Scientist: A proline sits beside an aspartate in a loop of the ferredoxin-type protein NapF from Pseudomonadota, our target. Its sequence is: MTGTATFSPERRAFLRGKPSRPSPLRPPWAVTEALFLDLCTSCDDCIAACPEQVLDRGDGGYPLFDPQRGECLFCEKCVEACDPGALDGALAGPWTIRADIAPACLAKSGVTCFSCRDACGEAAIGFRPVLGGAHVELDAARCTGCGACVGVCPVSAITLSAPEAADG

The starting minibinder, our first baseline, is: SFRKEFRKYVRKFKKLYEEAKGGGDPRELAEEMYRILREMERYMNENRENEKQYRRMRRVIRKFERLVRRLLQ

A model of the two together, with the target as the first chain:
Amino acid sequence: MTGTATFSPERRAFLRGKPSRPSPLRPPWAVTEALFLDLCTSCDDCIAACPEQVLDRGDGGYPLFDPQRGECLFCEKCVEACDPGALDGALAGPWTIRADIAPACLAKSGVTCFSCRDACGEAAIGFRPVLGGAHVELDAARCTGCGACVGVCPVSAITLSAPEAADG
Amino acid sequence: SFRKEFRKYVRKFKKLYEEAKGGGDPRELAEEMYRILREMERYMNENRENEKQYRRMRRVIRKFERLVRRLLQ
């Protein structure tokens, strides 16, 4: 009796569904996650090569992009350092991650703040006045996922994630 | 250059590995992958001028060997 009670669909979905923490962000031009884990040798060469120092060592020794440290400039130095090809410059683009601005945003509650808009080099973040604050919009088509807006947010209201299909 | 040549081998390996994962015959593809790994090892040994670079390349080859073994299990 006791050995079979642990596999209710709802409990399993809660444990395996949306993670309680965001998945780690891989460096730009990372192959699919399954292939990345297969190919990456955890050598840290991409981390050492990043001139903006926005890559760090994550779980299992696999590199991650940490936008709190700064902005990815898409210079491809991490790709050039990746001998096993876990980062692949032949991919169509660096990634599909985009910024997401949470309700904790100060401008949404009436405090004057434009730090993310001012940091964004792609004009992807707009503000429209509304009663009691601002409607803050992110234009996913303009956003590159570079992370410039993340560390400048005074309340850490901005995260990067893949749109819709969370990490296939 | 050395990196460019090594990377050519890596690209050939990745293509075969993805084909094997995507439903290709792993035994046939493994034979080709092992041949590539032997060539990579020969190339690495012939260019052994920098011990740090040598150890990085050896790590890549050993990781790839493990991937091929797993395909055949």
């Amino acid at each position: 009796m006791t050995g079979t009670a642990t596999f209710s669909p709802e409990r399993r979905a809660f444990l395996r569904g949306k993670p309680s923490r965001p998945s780690p962000l891989r460096p730009p031009w990372a192959v699919t996650e399954a292939l990345f884990l297969d190919l990456c040798t955890s050598c840290d060469d991409c981390i050492a090569a990043c001139p903006e120092q926005v890559l760090d060592r994550g779980d299992g020794g696999y590199p991650l992009f940490d936008p709190q440290r700064g902005e990815c400039l898409f210079c491809e130095k991490c790709v050039e350092a990746c001998d096993p090809g876990a980062l692949d410059g032949a991919l169509a683009g660096p990634w599909t991650i985009r910024a997401d601005i949470a309700p904790a945003c100060l401008a949404k509650s009436g405090v004057t703040c434009f730090s993310c808009r001012d940091a964004c080099g792609e004009a992807a973040i707009g503000f429209r006045p509304v009663l009691g604050g601002a409607h803050v919009e992110l234009d996913a088509a303009r956003c590159t996922g570079c992370g410039a807006c993340v560390g400048v947010c005074p309340v850490s209201a901005i995260t990067l994630s893949a749109p819709e299909a969370a990490d296939g | 250059s050395f990196r460019k040549e090594f990377r050519k081998y890596v690209r050939k390996f990745k293509k075969l590995y993805e084909e094997a994962k995507g439903g290709g015959d792993p035994r046939e593809l493994a034979e080709e992958m092992y041949r590539i790994l032997r060539e990579m090892e020969r190339y690495m040994n012939e260019n052994r001028e920098n011990e740090k670079q040598y150890r990085r390349m050896r790590r890549v080859i050993r990781k790839f060997e493990r991937l091929v073994r797993r395909l055949l299990q």

How do they meet?

Colleague: Binder helices 1 and 3 surround that proline, Pro84, and nearby target Leu39, while arginines reach target Asp83 and Asp45. All structures and effects here come from prediction, and real binding may differ.

Scientist: Does the binder swap p.Glu18Val raise, lower or preserve binding?

Colleague: It raises predicted binding and becomes the baseline. Both side chains touch target Leu35 from helix 1, but a small hydrophobic one probably suits that leucine better than a carboxylate.

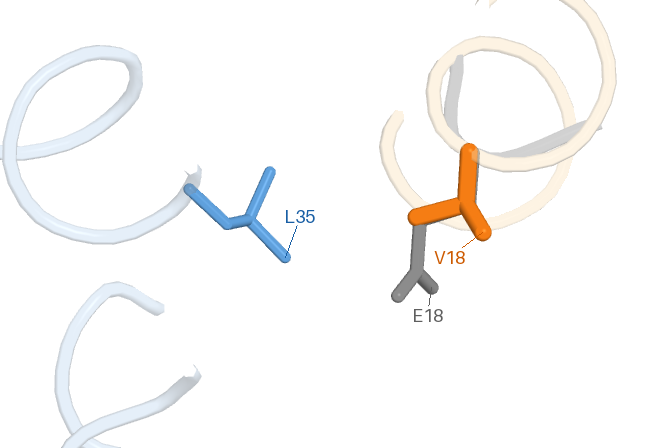
The p.Glu18Val swap beside target Leu35, with the old side chain gray, the new orange and the target blue. Only one of the repeated predictions is pictured each time, with dashes for its possible hydrogen bonds; the text goes by what most predictions agree on, which may be fewer bonds.

Scientist: How's binding affected by p.Lys4Arg?

Colleague: It isn't, really, in the model, so the baseline stays. This helix 1 position keeps its charge, and neither residue steadily contacts the target.

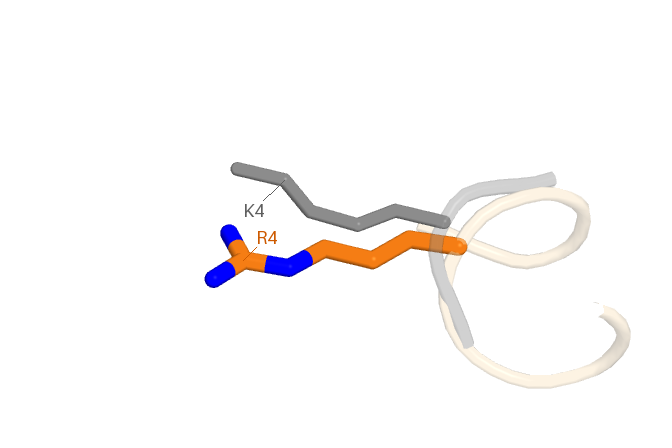
The p.Lys4Arg swap, with no target residue close enough to show.

Scientist: Should p.Arg7Met with p.Lys63Ile be avoided?

Colleague: Yes, predicted binding drops sharply. Methionine rests against target Asp83 but loses arginine's salt bridge there and its hydrogen bond to the Glu80 backbone. On helix 3, isoleucine still touches target Thr41 but cannot donate lysine's hydrogen bonds to the backbone of Leu37, Asp38 and Cys40. Either loss could be responsible.

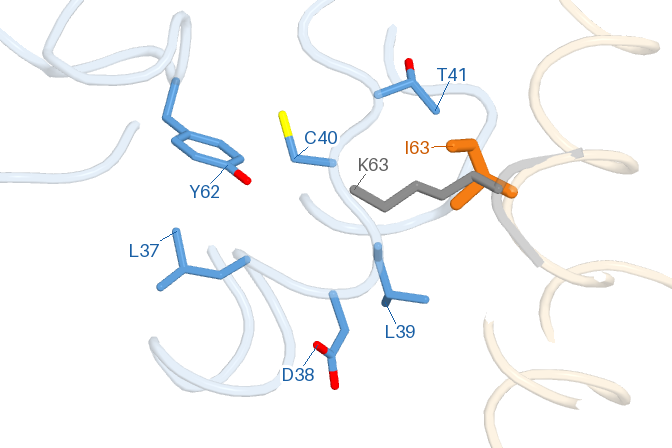
The p.Lys63Ile swap near target Leu37, Asp38, Cys40 and Thr41.

Scientist: Does p.Met33Leu raise, lower or preserve binding?

Colleague: It's expected to preserve it, and isn't adopted. One hydrophobic residue replaces another on helix 2, neither in regular contact with the target.

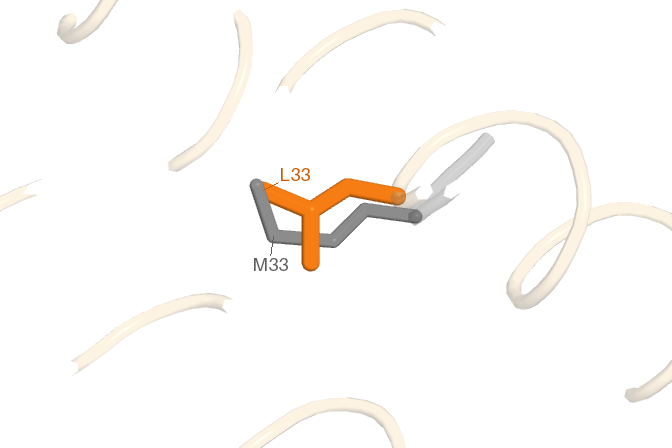
The p.Met33Leu swap, with no target residue in range.

Scientist: How's binding affected by p.Lys14His plus p.Arg59His?

Colleague: Very negatively, by prediction. His14 still lies against target Leu39 and Gly85, but loses the Asp88 salt bridge and shifts its backbone hydrogen bond from Gly85 to Pro84. His59, like arginine, touches target Thr41. Binder Val18 and Met57 lose contacts too. Histidine may fit poorly at either position; this mutant can't say which.

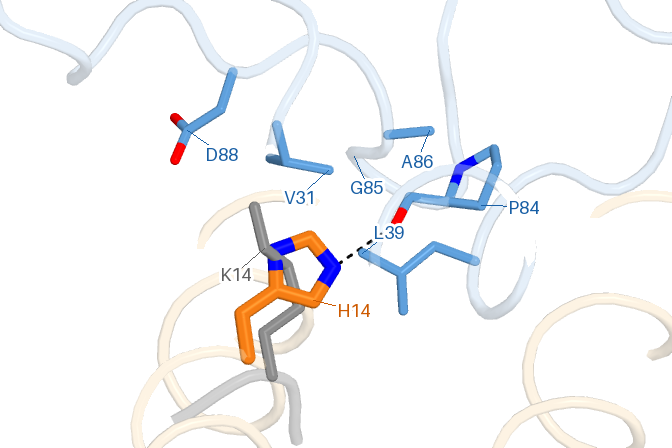
The p.Lys14His swap near target Leu39, Pro84, Gly85 and Asp88.

Scientist: Should p.Phe64Tyr be avoided?

Colleague: Yes, modelled binding drops. Phenylalanine on helix 3 covers target Leu39 and Pro84. Tyrosine keeps Leu39 but trades the proline packing for a hydrogen bond to its backbone, and binder Val10 loses the proline too. That hydrophobic contact seems worth more than the new bond.

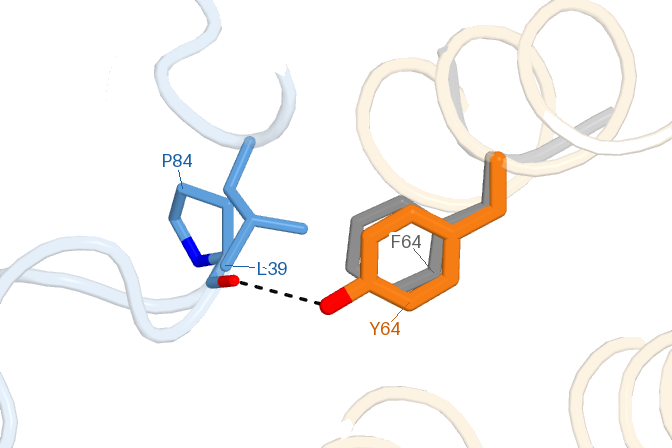
The p.Phe64Tyr swap beside target Leu39 and Pro84.

Scientist: Does p.Leu67Tyr raise, lower or preserve binding?

Colleague: It greatly lowers predicted binding. Both residues meet target Asp38 from helix 3, but binder Lys63 loses its bond to that residue's backbone, and binder Arg7 and Val18 lose packing. Perhaps the larger ring shifts the binder.

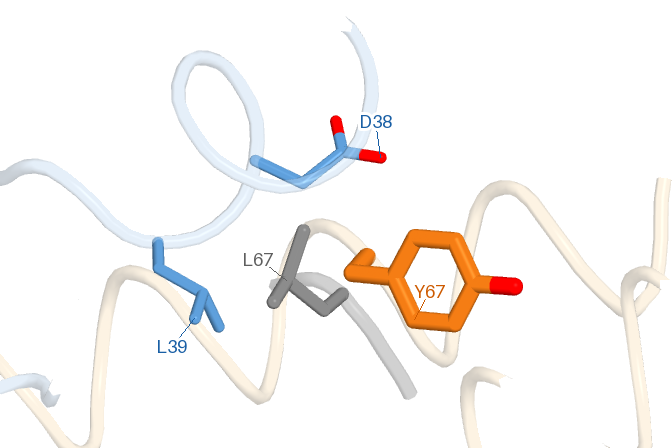
The p.Leu67Tyr swap beside target Asp38 and Leu39.

Scientist: How's binding affected by p.Val10Met?

Colleague: Negatively, the model says. Methionine keeps valine's contact with target Pro84, but across on helix 3, binder Arg56, Met57 and Arg59 lose packing despite gains elsewhere. The longer side chain may crowd the proline.

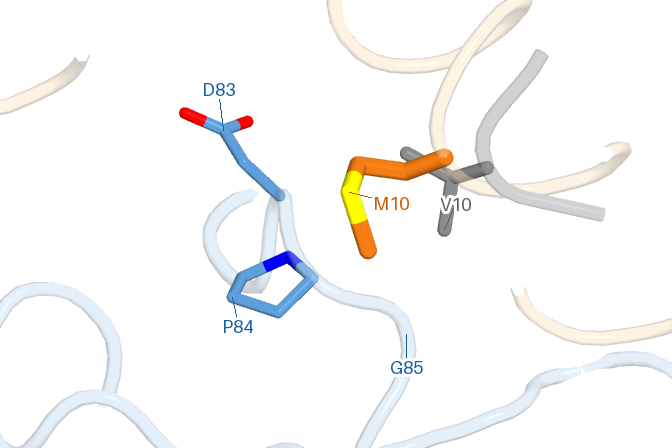
The p.Val10Met swap near target Asp83, Pro84 and Gly85.

Scientist: Should p.Arg70Tyr be avoided?

Colleague: Not necessarily; it's predicted to be neutral, and the baseline stands. Near the end of helix 3, arginine only grazes target Asp38, and tyrosine makes no lasting contact.

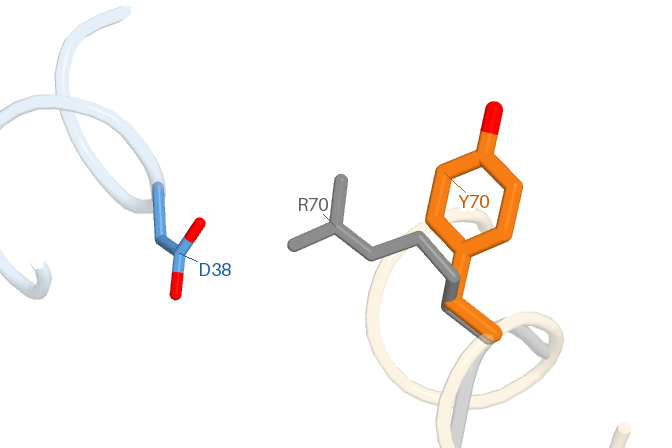
The p.Arg70Tyr swap near target Asp38.

Scientist: Does p.Tyr17Phe with p.Arg56Tyr raise, lower or preserve binding?

Colleague: It lowers predicted binding steeply, leaving no reliable placement on the target. Phenylalanine lacks the hydroxyl that bonded to target Asp38, and tyrosine cannot replace arginine's salt bridge to target Asp45. Either could have been an anchor.

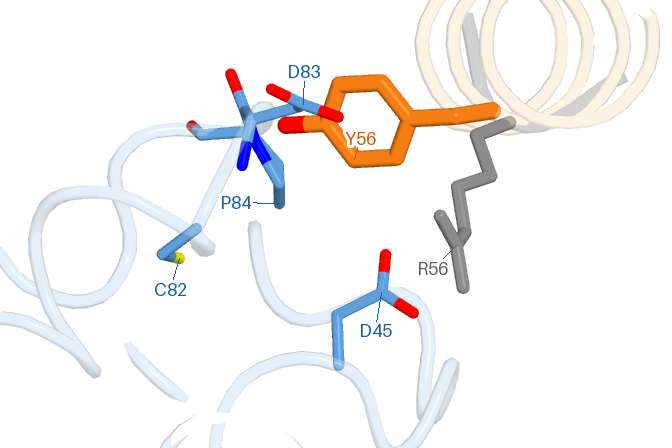
The p.Arg56Tyr swap, overlaid on the baseline's pose, near target Asp45 and Asp83.

Scientist: How's binding affected by p.Lys14Ile together with p.Phe64Tyr?

Colleague: Hardly at all in the prediction, so neither is adopted here. Isoleucine keeps lysine's packing on target Leu39 and Gly85 without its polar bonds. Tyr64 bonds to the target Pro84 backbone but loses phenylalanine's packing. Since p.Phe64Tyr alone was unfavorable, isoleucine appears to compensate, perhaps by suiting the leucine.

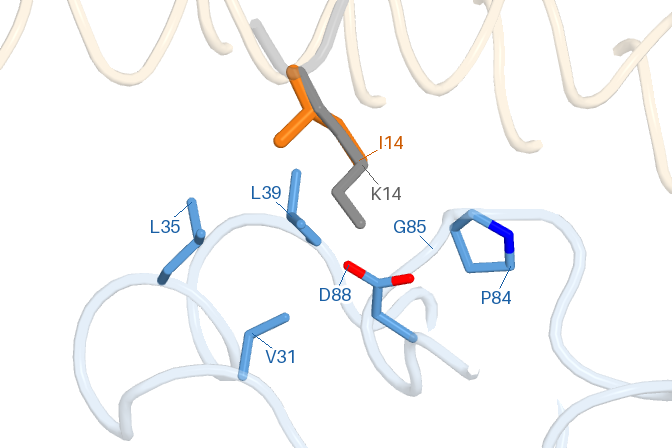
The p.Lys14Ile swap near target Leu39, Gly85 and Asp88.

Scientist: Should p.Phe2Tyr with p.Lys14Ile be avoided?

Colleague: No, the pair boosts predicted binding, and both join Val18 in the baseline. On helix 1, Tyr2 hydrogen-bonds to target Asp83, where phenylalanine had no steady contact. Ile14 again covers target Leu39 and Gly85, so lysine's Asp88 salt bridge looks dispensable. How the swaps share the gain is unresolved.

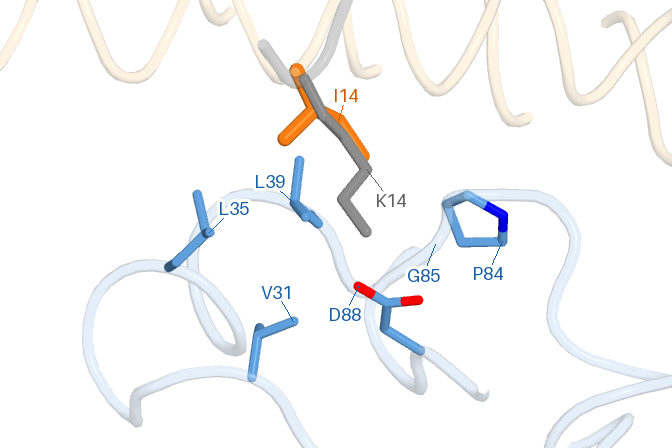
The p.Lys14Ile swap in this mutant, near target Leu35, Leu39 and Gly85.

Scientist: Does p.Tyr17Gln with p.Phe64Leu raise, lower or preserve binding?

Colleague: It lowers it severely in the model, which finds no convincing complex. Tyr17 lay against target Leu35 and Asp38, and Phe64 against Leu39 and Pro84. Smaller residues may leave these surfaces uncovered, though their effects can't be separated.

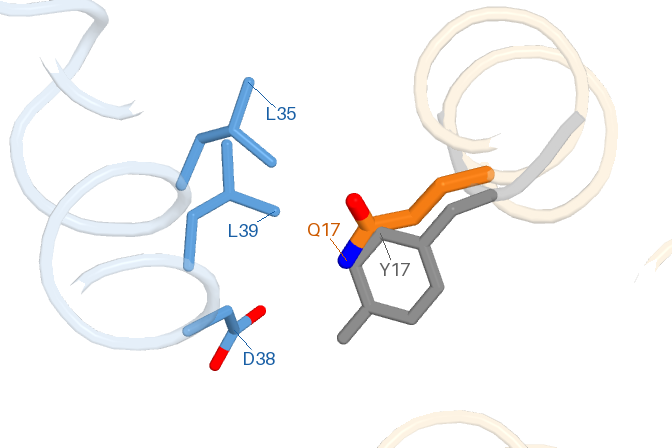
The p.Tyr17Gln swap, overlaid on the baseline's pose, near target Leu35, Asp38 and Leu39.

Scientist: How's binding affected by p.Val18Phe plus p.Phe64Val?

Colleague: Very negatively, by prediction, and the binder's position is again uncertain. A ring may crowd target Leu35 where valine fitted, or Val64 may be too short to span target Leu39 and Pro84.

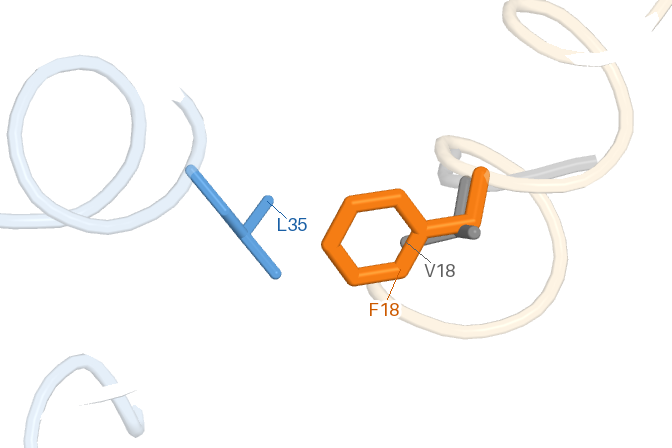
The p.Val18Phe swap, overlaid on the baseline's pose, beside target Leu35.

Scientist: Should p.Phe6Ile with p.Arg7Lys be avoided?

Colleague: Yes, computed binding drops. Neither residue at position 6 steadily touches the target. Arg7 bonded to the backbone of target Val79, Glu80 and Cys82 and formed a salt bridge with Asp83; lysine keeps only Cys82, and binder Tyr2 loses its bond too. Arginine's branched tip probably matters, although p.Phe6Ile could contribute.

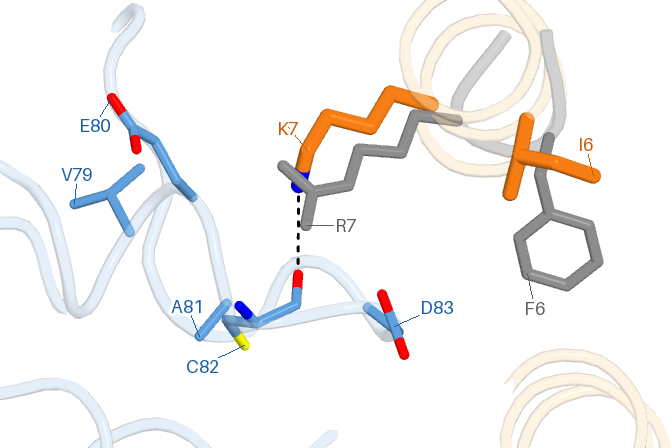
The p.Arg7Lys and p.Phe6Ile swaps near target Val79 through Asp83.

Scientist: Which design comes out best overall?

Colleague: The one carrying p.Phe2Tyr, p.Lys14Ile and p.Glu18Val, with a confidently modelled interface and better predicted binding than the start: SYRKEFRKYVRKFIKLYVEAKGGGDPRELAEEMYRILREMERYMNENRENEKQYRRMRRVIRKFERLVRRLLQ

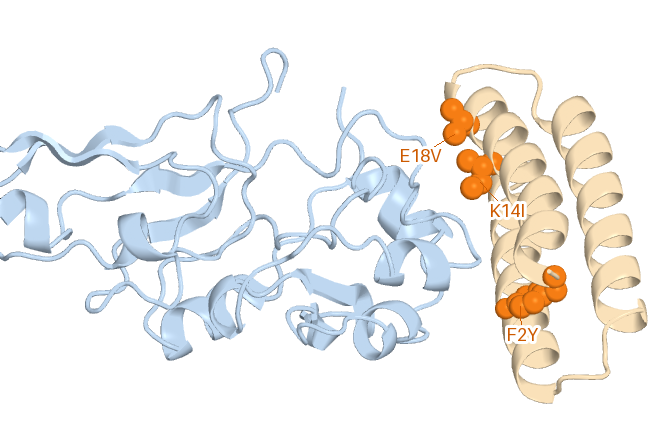
The final complex, target pale blue and binder pale orange, with changed side chains as orange spheres.

Scientist: So what does this target want?

Colleague: The predictions favor a closely fitted hydrophobic center: binder Val10 and Phe64 on target Pro84, Ile14 and Phe64 on Leu39, Val18 on Leu35, and Leu67 beside Asp38. Around it they favor hydrogen-bond donors and positive charge: binder Tyr17 at target Asp38, Tyr2, Arg3 and Arg7 at Asp83, Arg56 and Arg59 at Asp45, and Lys63 at the Cys40 backbone. Several of these rest only on paired swaps or modelled contacts. The predictions discourage extra bulk at binder positions 10 and 67, replacing Phe64, and stripping away those polar anchors.